Scientist: The target is 4a-hydroxytetrahydrobiopterin dehydratase from Dothideomycetes: MQPKIATGEDENKVKSELEELVSSGWQLDKNEVQVAKTYHLASYRNVKFLSLEIMSRSQLKNHHPVLTTTVSSVTVHWTTHNPPGLTEKDTLMAKYCDNVAEIIGTVDPEESKKCGSAQSQI

The starting binder is a nanobody, numbered sequentially along its chain: QVQLVESGGGLVQAGGSLRLSCAASGYDLEDAPAGWFRQAPGKEREGVAAMLRSQSFLLYADSVKGRFTISRDKGKNTVYLQMDSLKPEDTATYYCAAVDDEDGGDDYLHWGQGTQVTVSS

Predicted structure:
């Protein structure tokens, strides 16, 4: 993969962090300038809490994602616009998302689809 | 050098109470996301309670809701799990986990070594 890393970054460090994120389920977009991941959750309450936790951290770090929610999932996109490309802000926020999702608990995509009849993790 | 250490487990009769503590050293917990998990023999580890950065964002497994309460004391760098109305089904090793999100460093998820809770009938 050939990520487009923003000017001024430590390219080797950001590439290494991106490799770790890809191995944990993050995907580069077709332009190789953003990473995205979809989390599947056992309930809409968990969708709300994951989304709000990510937004609160984004405010603290002044670095903001694109978030898309459904009744049972959250999709998160990270990129940097100025300077354009991928930065360590993107990789750190993506790792934070993974850590919070683990605290909340996620489910497999097939189990998420069954969630109208609710298996609760937390 | 970073550690989470659980304590407060033990043997208790059904209907009793315990308070578990998870003390952090080597970093400050602050308001970072934290949670309690448990694992009974032969079963997968399951989430029990979580506290996100906003303390109004508390999550509990359905099996413990109304009986368990997660909290934190920033002055003692500690997260707690108050467990009331204990049942034999609550018997498990309890683990805490917390995000290390101090400024200037990478975010890490740390786990404790666990404390045993045994509830006799």
């Amino acid at each position: 993969m050939q990520p487009k890393i923003a000017t001024g970054e430590d390219e080797n460090k950001v590439k290494s962090e991106l490799e770790e994120l890809v191995s944990s389920g993050w995907q580069l977009d077709k332009n190789e300038v953003q990473v995205a991941k979809t989390y599947h959750l056992a309930s809409y309450r968990n969708v709300k809490f994951l989304s709000l936790e990510i937004m609160s951290r984004s405010q603290l770090k002044n670095h903001h994602p694109v978030l898309t929610t459904t009744v049972s999932s959250v999709t998160v996109h990270w990129t940097t616009h100025n300077p354009p490309g991928l930065t360590e802000k993107d990789t750190l926020m993506a790792k934070y998302c993974d850590n919070v999702a683990e605290i909340i608990g996620t489910v497999d995509p097939e189990e998420s689809k069954k969630c109208g009849s609710a298996q609760s993790q937390i | 050098q970073v550690q989470l250490v659980e304590s407060g487990g033990g043997l208790v009769q059904a209907g009793g109470s315990l308070r578990l503590s998870c003390a952090a050293s080597g970093y400050d917990l602050e308001d970072a996301p934290a949670g309690w998990f448990r694992q009974a023999p032969g079963k997968e580890r399951e989430g029990v309670a979580a506290m996100l950065r906003s303390q109004s964002f508390l999550l509990y497994a359905d099996s413990v809701k109304g009986r368990f309460t997660i909290s934190r004391d920033k002055g003692k760098n500690t997260v707690y799990l108050q467990m009331d109305s204990l049942k034999p089904e609550d018997t498990a090793t309890y683990y805490c986990a917390a995000v290390d999100d101090e400024d200037g460093g990478d975010d890490y998820l740390h786990w404790g070594q666990g404390t045993q809770v045994t509830v006799s009938s």

Where do they meet?

Colleague: Mostly on target helices. The nanobody's CDR2 and framework cover a hydrophobic patch of target Phe49, Ile103 and Ile104, while CDR3 lies around target Tyr96, amid charged residues including Arg57 and Lys95. All structures and binding effects here are computed, not measured.

Scientist: With that design as the baseline, what about Arg53Leu and Leu59Arg in CDR2? Arg53 forms a salt bridge with target Glu53, and Leu59 rests against target Arg45, Phe49, Ile104 and Ile122.

Colleague: Predicted binding is far weaker, with no reliable pose. Putting a positive charge on a hydrophobic patch beside target Arg45 could be costly, but so could losing the bridge.

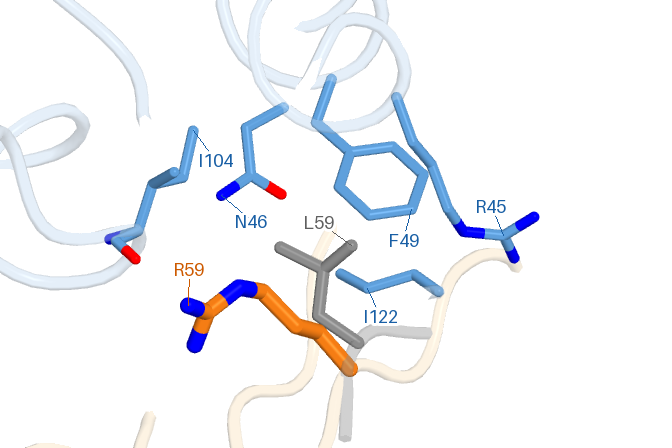
Leu59Arg near target Arg45, Phe49 and Ile104, with the old side chain gray, the new one orange and target residues blue. Here and below, any dashes link polar atoms that lie close in one sampled model; the text counts only contacts that most of the models share.

Scientist: Suppose we pair Arg53Lys with Asp106His. In CDR3, Asp106 touches target Leu92 and sits near the like charges of Glu17 and Glu88.

Colleague: Predicted binding is about the same, so the baseline stays. His106 keeps the Leu92 contact without the repulsion, but salt bridges to target Glu53 and Lys61 disappear. The effects may cancel.

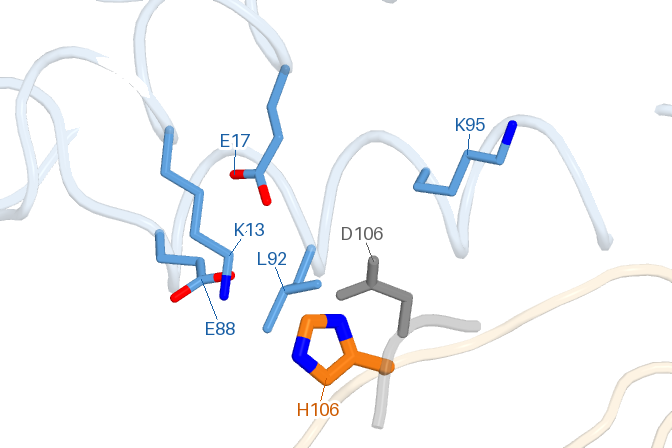
Asp106His beside target Glu17, Glu88 and Leu92.

Scientist: And Tyr108Val alone? This CDR3 tyrosine only grazes target Lys95 and Asn99.

Colleague: It is predicted to destabilize the complex severely, and no pose is trustworthy. Such light contacts don't explain that; perhaps valine's branched side chain disturbs the loop.

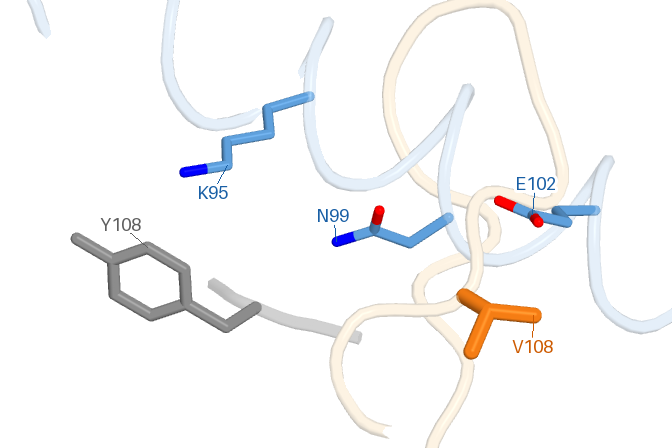
Tyr108Val, overlaid on the baseline pose, near target Lys95 and Asn99.

Scientist: What about Gly35Leu with Arg53Lys? Gly35, in CDR1, just brushes target Ile103, while Arg53 pairs with target Glu53.

Colleague: This mutant is expected to be a much weaker binder and has no dependable placement. Lys53 is tolerated alongside His106, so suspicion falls on leucine crowding a space that suits glycine.

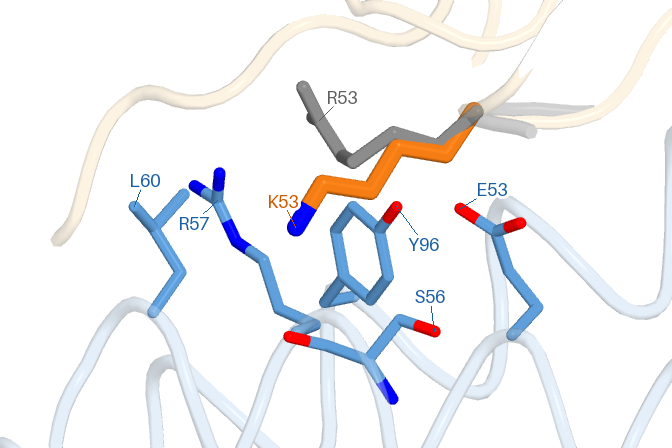
Arg53Lys, overlaid on the baseline pose, near target Glu53, Ser56 and Arg57.

Scientist: How do Leu52Phe and Phe57Leu fare in CDR2? Binder Leu52 touches target Phe49, Glu53 and Ile104; Phe57 touches target Phe49 and Leu52.

Colleague: The modelled interface deteriorates. Leu57 keeps the same partners, but Phe52 trades target Phe49 for Val100 and Ile103, and Arg53 loses its salt bridge. The original shapes probably fit this patch better.

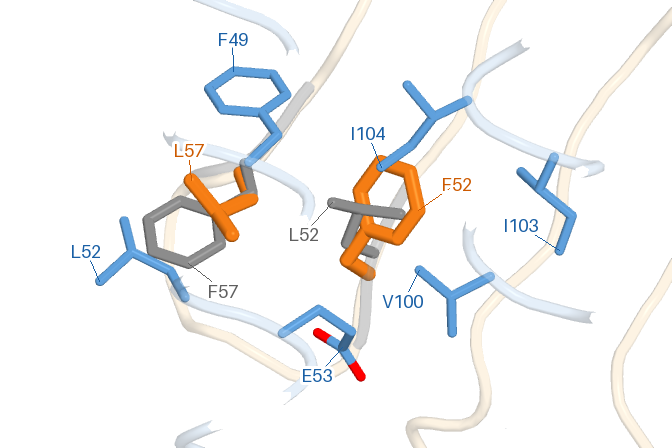
Leu52Phe and Phe57Leu among target Phe49, Leu52, Ile103 and Ile104.

Scientist: Take Arg53Tyr with Tyr108Thr, replacing the bridge to target Glu53 and the glancing contacts with Lys95 and Asn99.

Colleague: The pair is expected to reduce affinity. Tyr53 retains a backbone hydrogen bond with target Glu53 and leans on Ser56, while Thr108 merely skims Asn99. Binder Arg45 gains a bridge to target Glu102, but Leu59 loses touch with target Arg45. Either change could be responsible.

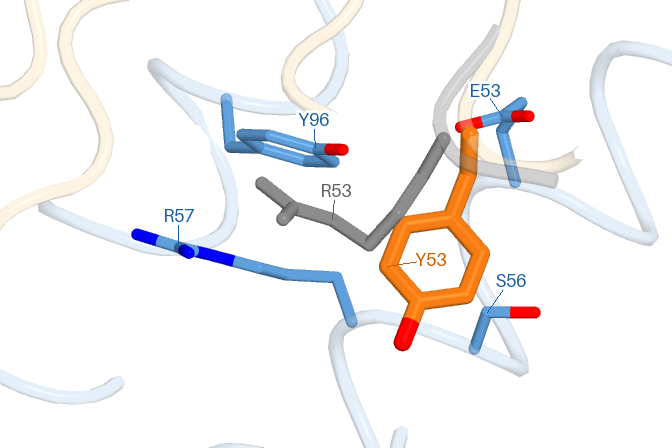
Arg53Tyr beside target Glu53, Ser56 and Arg57.

Scientist: What happens with Asp107Asn and Leu109Arg in CDR3? Asp107 bridges to target Arg57, touches Tyr96 and has a backbone hydrogen bond with Lys95. Leu109 lies against target Asn99, Glu102 and Ile103.

Colleague: Predicted binding is much weaker, and the pose is uncertain. Asparagine gives up a charge pair without adding hydrophobic surface, and arginine may suit Ile103 poorly despite the nearby glutamate.

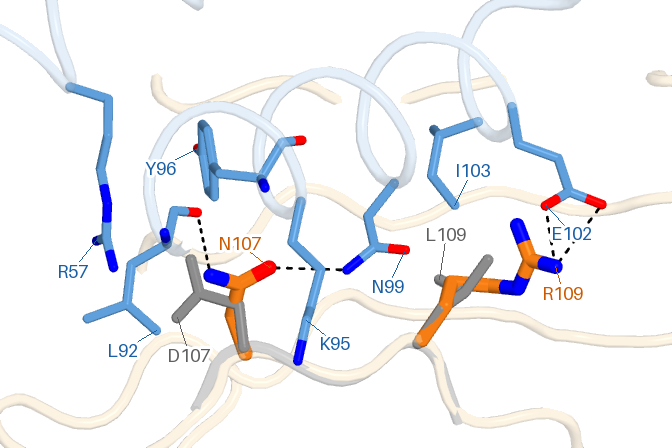
Asp107Asn and Leu109Arg near target Arg57, Tyr96, Glu102 and Ile103.

Scientist: And Pro33Arg with Phe57Val? Pro33, in CDR1, rests on target Tyr96, and Phe57 covers target Phe49 and Leu52.

Colleague: They are predicted to destabilize the complex greatly, leaving no credible pose. Arginine may be too bulky for proline's place, and valine too short to cover the patch.

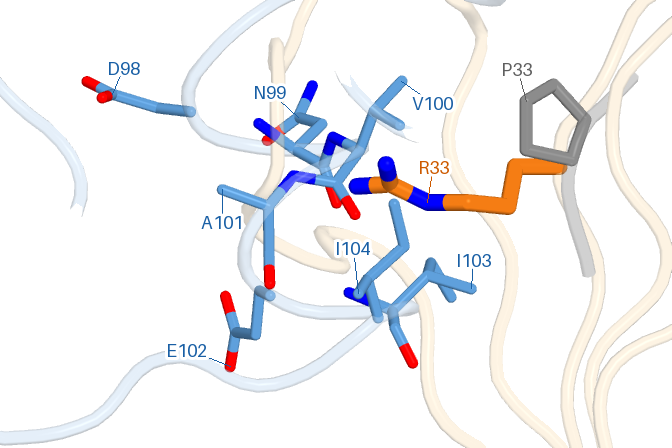
Pro33Arg, overlaid on the baseline pose, near target Asn99, Val100 and Ile103.

Scientist: Consider Asp106Arg with Asp107Tyr. Asp106 sits near target Glu17 and Glu88, while Asp107 pairs with target Arg57 and contacts Lys95 and Tyr96.

Colleague: The modelled interface improves, and this mutant becomes the baseline. Tyr107 lies against target Leu92, Lys95 and Tyr96, hydrogen-bonds to Arg57 and makes a backbone hydrogen bond with Asn99. Arg106 only grazes Leu92. Broader packing and relief of repulsion could both contribute.

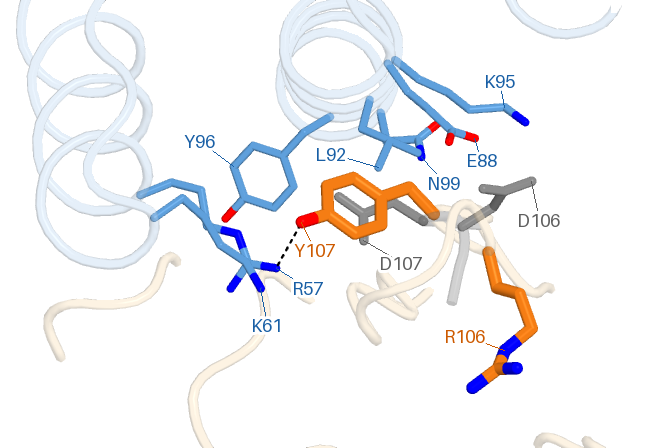
Asp106Arg and Asp107Tyr among target Arg57, Glu88, Leu92 and Tyr96.

Scientist: From there, what about Ser56Gly and Val99Leu? Ser56, in CDR2, brushes target Phe49; Val99, in CDR3, now touches target Tyr96 and Asn99.

Colleague: Expect a weaker binder. Leu99 finds no new partners, Gly56 makes no lasting contact, and Tyr107 slips off target Lys95. Glycine may loosen CDR2, or leucine may fit awkwardly.

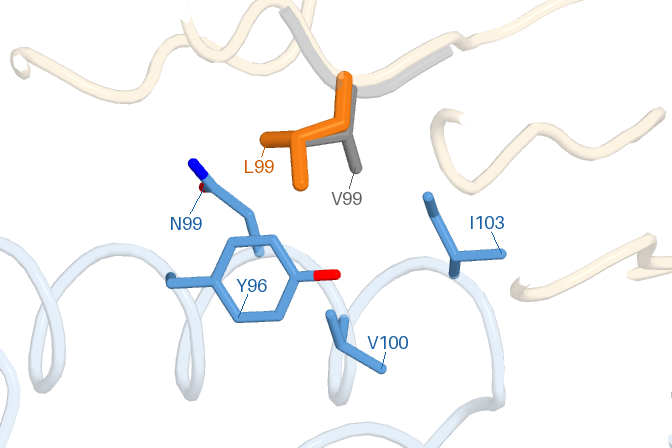
Val99Leu beside target Tyr96, Asn99, Val100 and Ile103.

Scientist: And Val99Ile with Tyr108Asp? Val99 has those same neighbors, and Tyr108 still lightly meets target Lys95 and Asn99.

Colleague: Predicted binding is stronger, so both changes join the baseline. Ile99 also reaches target Val100 and Ile103, Asp108 forms a salt bridge with Lys95, and Arg106 gains a backbone hydrogen bond with that lysine. These apparently outweigh losing Arg53's salt bridge, along with Tyr107's Arg57 hydrogen bond and Lys95 contact. Neither change can take sole credit.

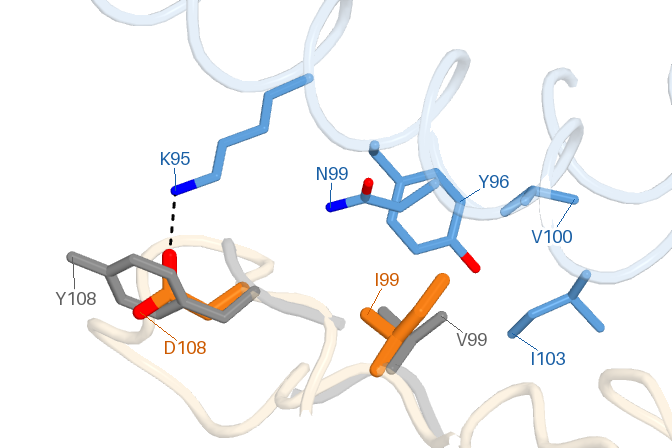
Val99Ile and Tyr108Asp near target Lys95, Tyr96, Val100 and Ile103.

Scientist: What does Asp101Ile do alone? This CDR3 aspartate lies against target Arg57 and forms a salt bridge with it.

Colleague: It is expected to enhance affinity and is carried forward. Ile101 keeps the contact without the bridge, while Arg53 loses its backbone hydrogen bond with target Glu53. Arginine's side chain has a nonpolar stretch, and covering it may be worth more than a charge pair competing with water.

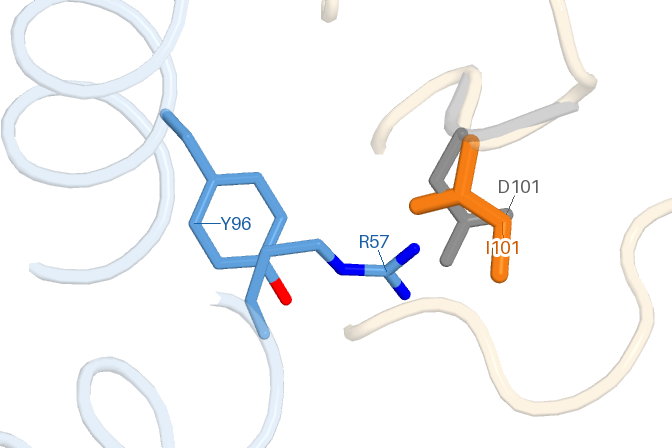
Asp101Ile beside target Arg57 and Tyr96.

Scientist: How about Leu52Ser with Tyr107Glu? Binder Leu52 now contacts target Phe49 and Ile104, and Tyr107 rests against target Arg57, Leu92 and Tyr96.

Colleague: The modelled interface deteriorates sharply. Glu107 bridges to Arg57 and still reaches Leu92 and Tyr96, but Ser52 loses Ile104, and Asp103 loses its bridge to target Lys61. A new charge pair probably cannot repay the hydrophobic surface given up.

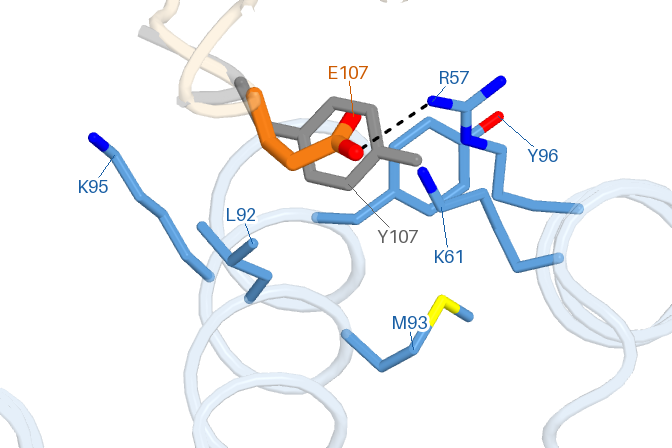
Tyr107Glu among target Arg57, Leu92, Lys95 and Tyr96.

Scientist: And Leu58Tyr with Leu109Tyr? Leu58, in CDR2, skims target Phe49, while Leu109 meets target Asn99, Glu102 and Ile103.

Colleague: Predicted binding is far weaker, and the baseline stands. Both tyrosines keep the leucines' partners, so the contacts don't explain the loss.

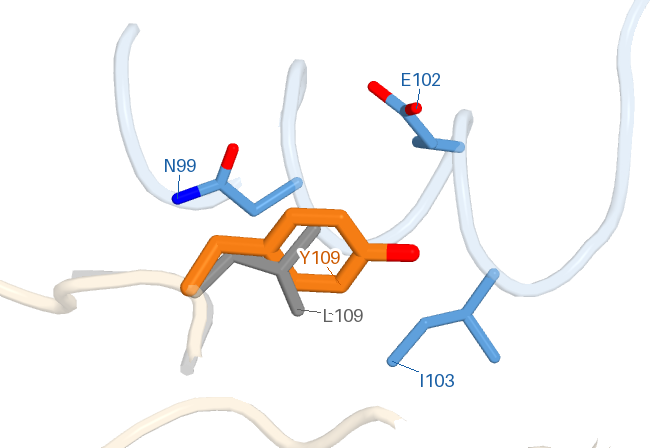
Leu109Tyr beside target Asn99, Glu102 and Ile103.

Scientist: What about Ile101Leu, where isoleucine lies along target Arg57?

Colleague: Expected affinity is essentially unchanged, and Ile101 stays. Leucine makes the same contact, though Asp103's bridge to target Lys61 disappears. Nonpolar character seems to matter more here than branching.

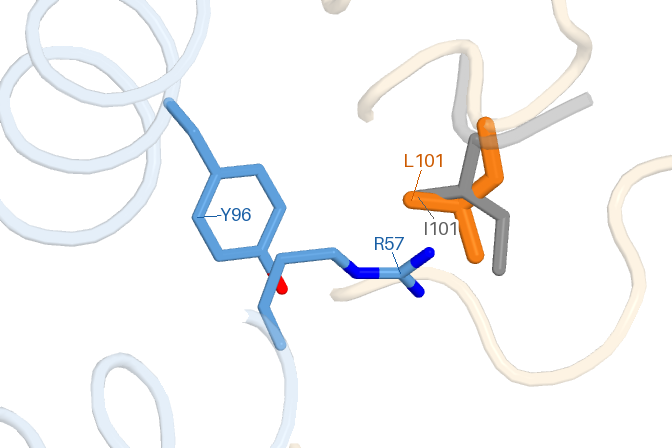
Ile101Leu next to target Arg57 and Tyr96.

Scientist: Take Leu52His with Leu109Thr. One leucine touches target Phe49 and Ile104, the other target Asn99, Glu102 and Ile103.

Colleague: This is expected to reduce affinity substantially. His52 hydrogen-bonds to target Glu53 and Thr109 to Asn99, but they lose Ile104 and Ile103 respectively, and Arg106 loses a bridge to target Glu88. The hydrogen bonds seem a poor exchange for hydrophobic packing.

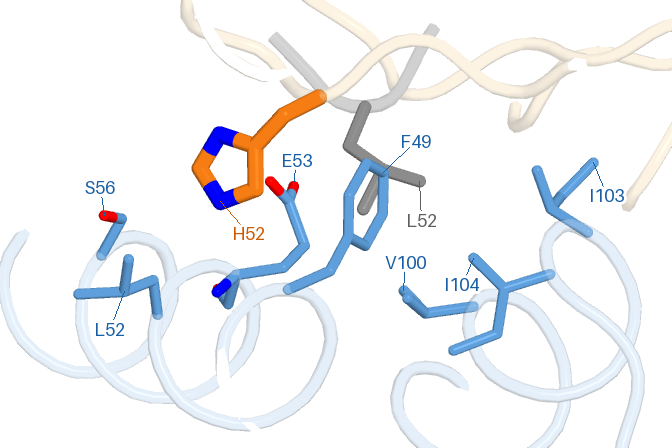
Leu52His among target Phe49, Glu53 and Ile104.

Scientist: And Leu52Tyr with Tyr107Val? Again, binder Leu52 covers target Phe49 and Ile104, and Tyr107 spans target Arg57, Leu92 and Tyr96.

Colleague: A far weaker binder is expected, with no convincing pose. Tyrosine may crowd position 52, while valine probably cannot span the surface at 107.

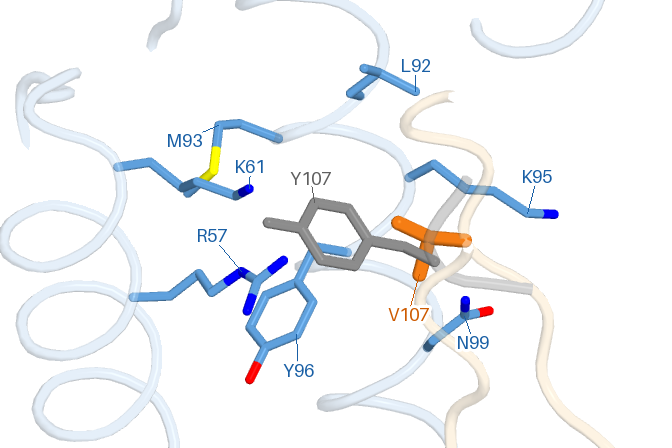
Tyr107Val near target Arg57, Leu92 and Tyr96.

Scientist: Which design comes out best overall?

Colleague: The one carrying Val99Ile, Asp101Ile, Asp106Arg, Asp107Tyr and Tyr108Asp, all in CDR3. Its modelled interface is confident, and predicted binding is far stronger than at the start. Its sequence is: QVQLVESGGGLVQAGGSLRLSCAASGYDLEDAPAGWFRQAPGKEREGVAAMLRSQSFLLYADSVKGRFTISRDKGKNTVYLQMDSLKPEDTATYYCAAIDIEDGGRYDLHWGQGTQVTVSS

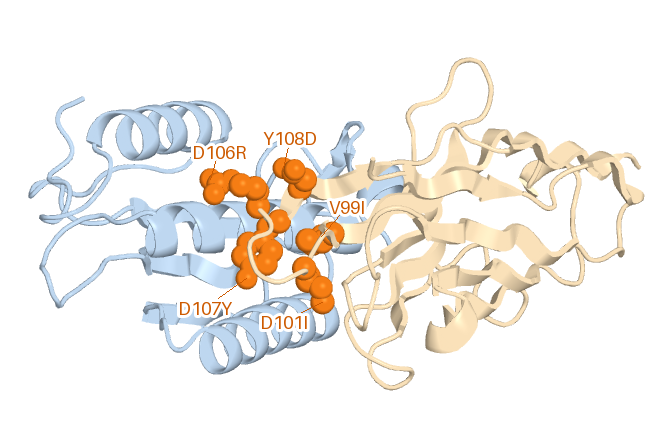
The final complex, with the target pale blue, the binder pale orange and the changed side chains as orange spheres.

Scientist: So what does this target want from a binder?

Colleague: The predictions favor a hydrophobic center with matched charges around it. Binder Leu52, Phe57 and Leu59 cover the patch around target Phe49 and Ile104, Phe37 and Leu109 meet target Ile103, and Pro33 meets target Tyr96. In CDR3, they favor isoleucine at 99, reaching target Val100 and Ile103; isoleucine or leucine at 101, against target Arg57; and tyrosine at 107, across target Arg57, Leu92 and Tyr96.

For charges, the best model pairs Arg106 with target Glu17 and Glu88, Asp108 with Lys95, Asp103 with Lys61, and binder Arg45 with Glu102.

The predictions argue against polar or aromatic replacements for binder Leu52 and Leu109, shrinking Phe57, and bulk at 33 or 35, though that evidence all comes from paired changes. Valine at 108 is disfavored even alone. Nor is every salt bridge worth keeping: beside target Arg57, the predictions prefer nonpolar contact to an acid.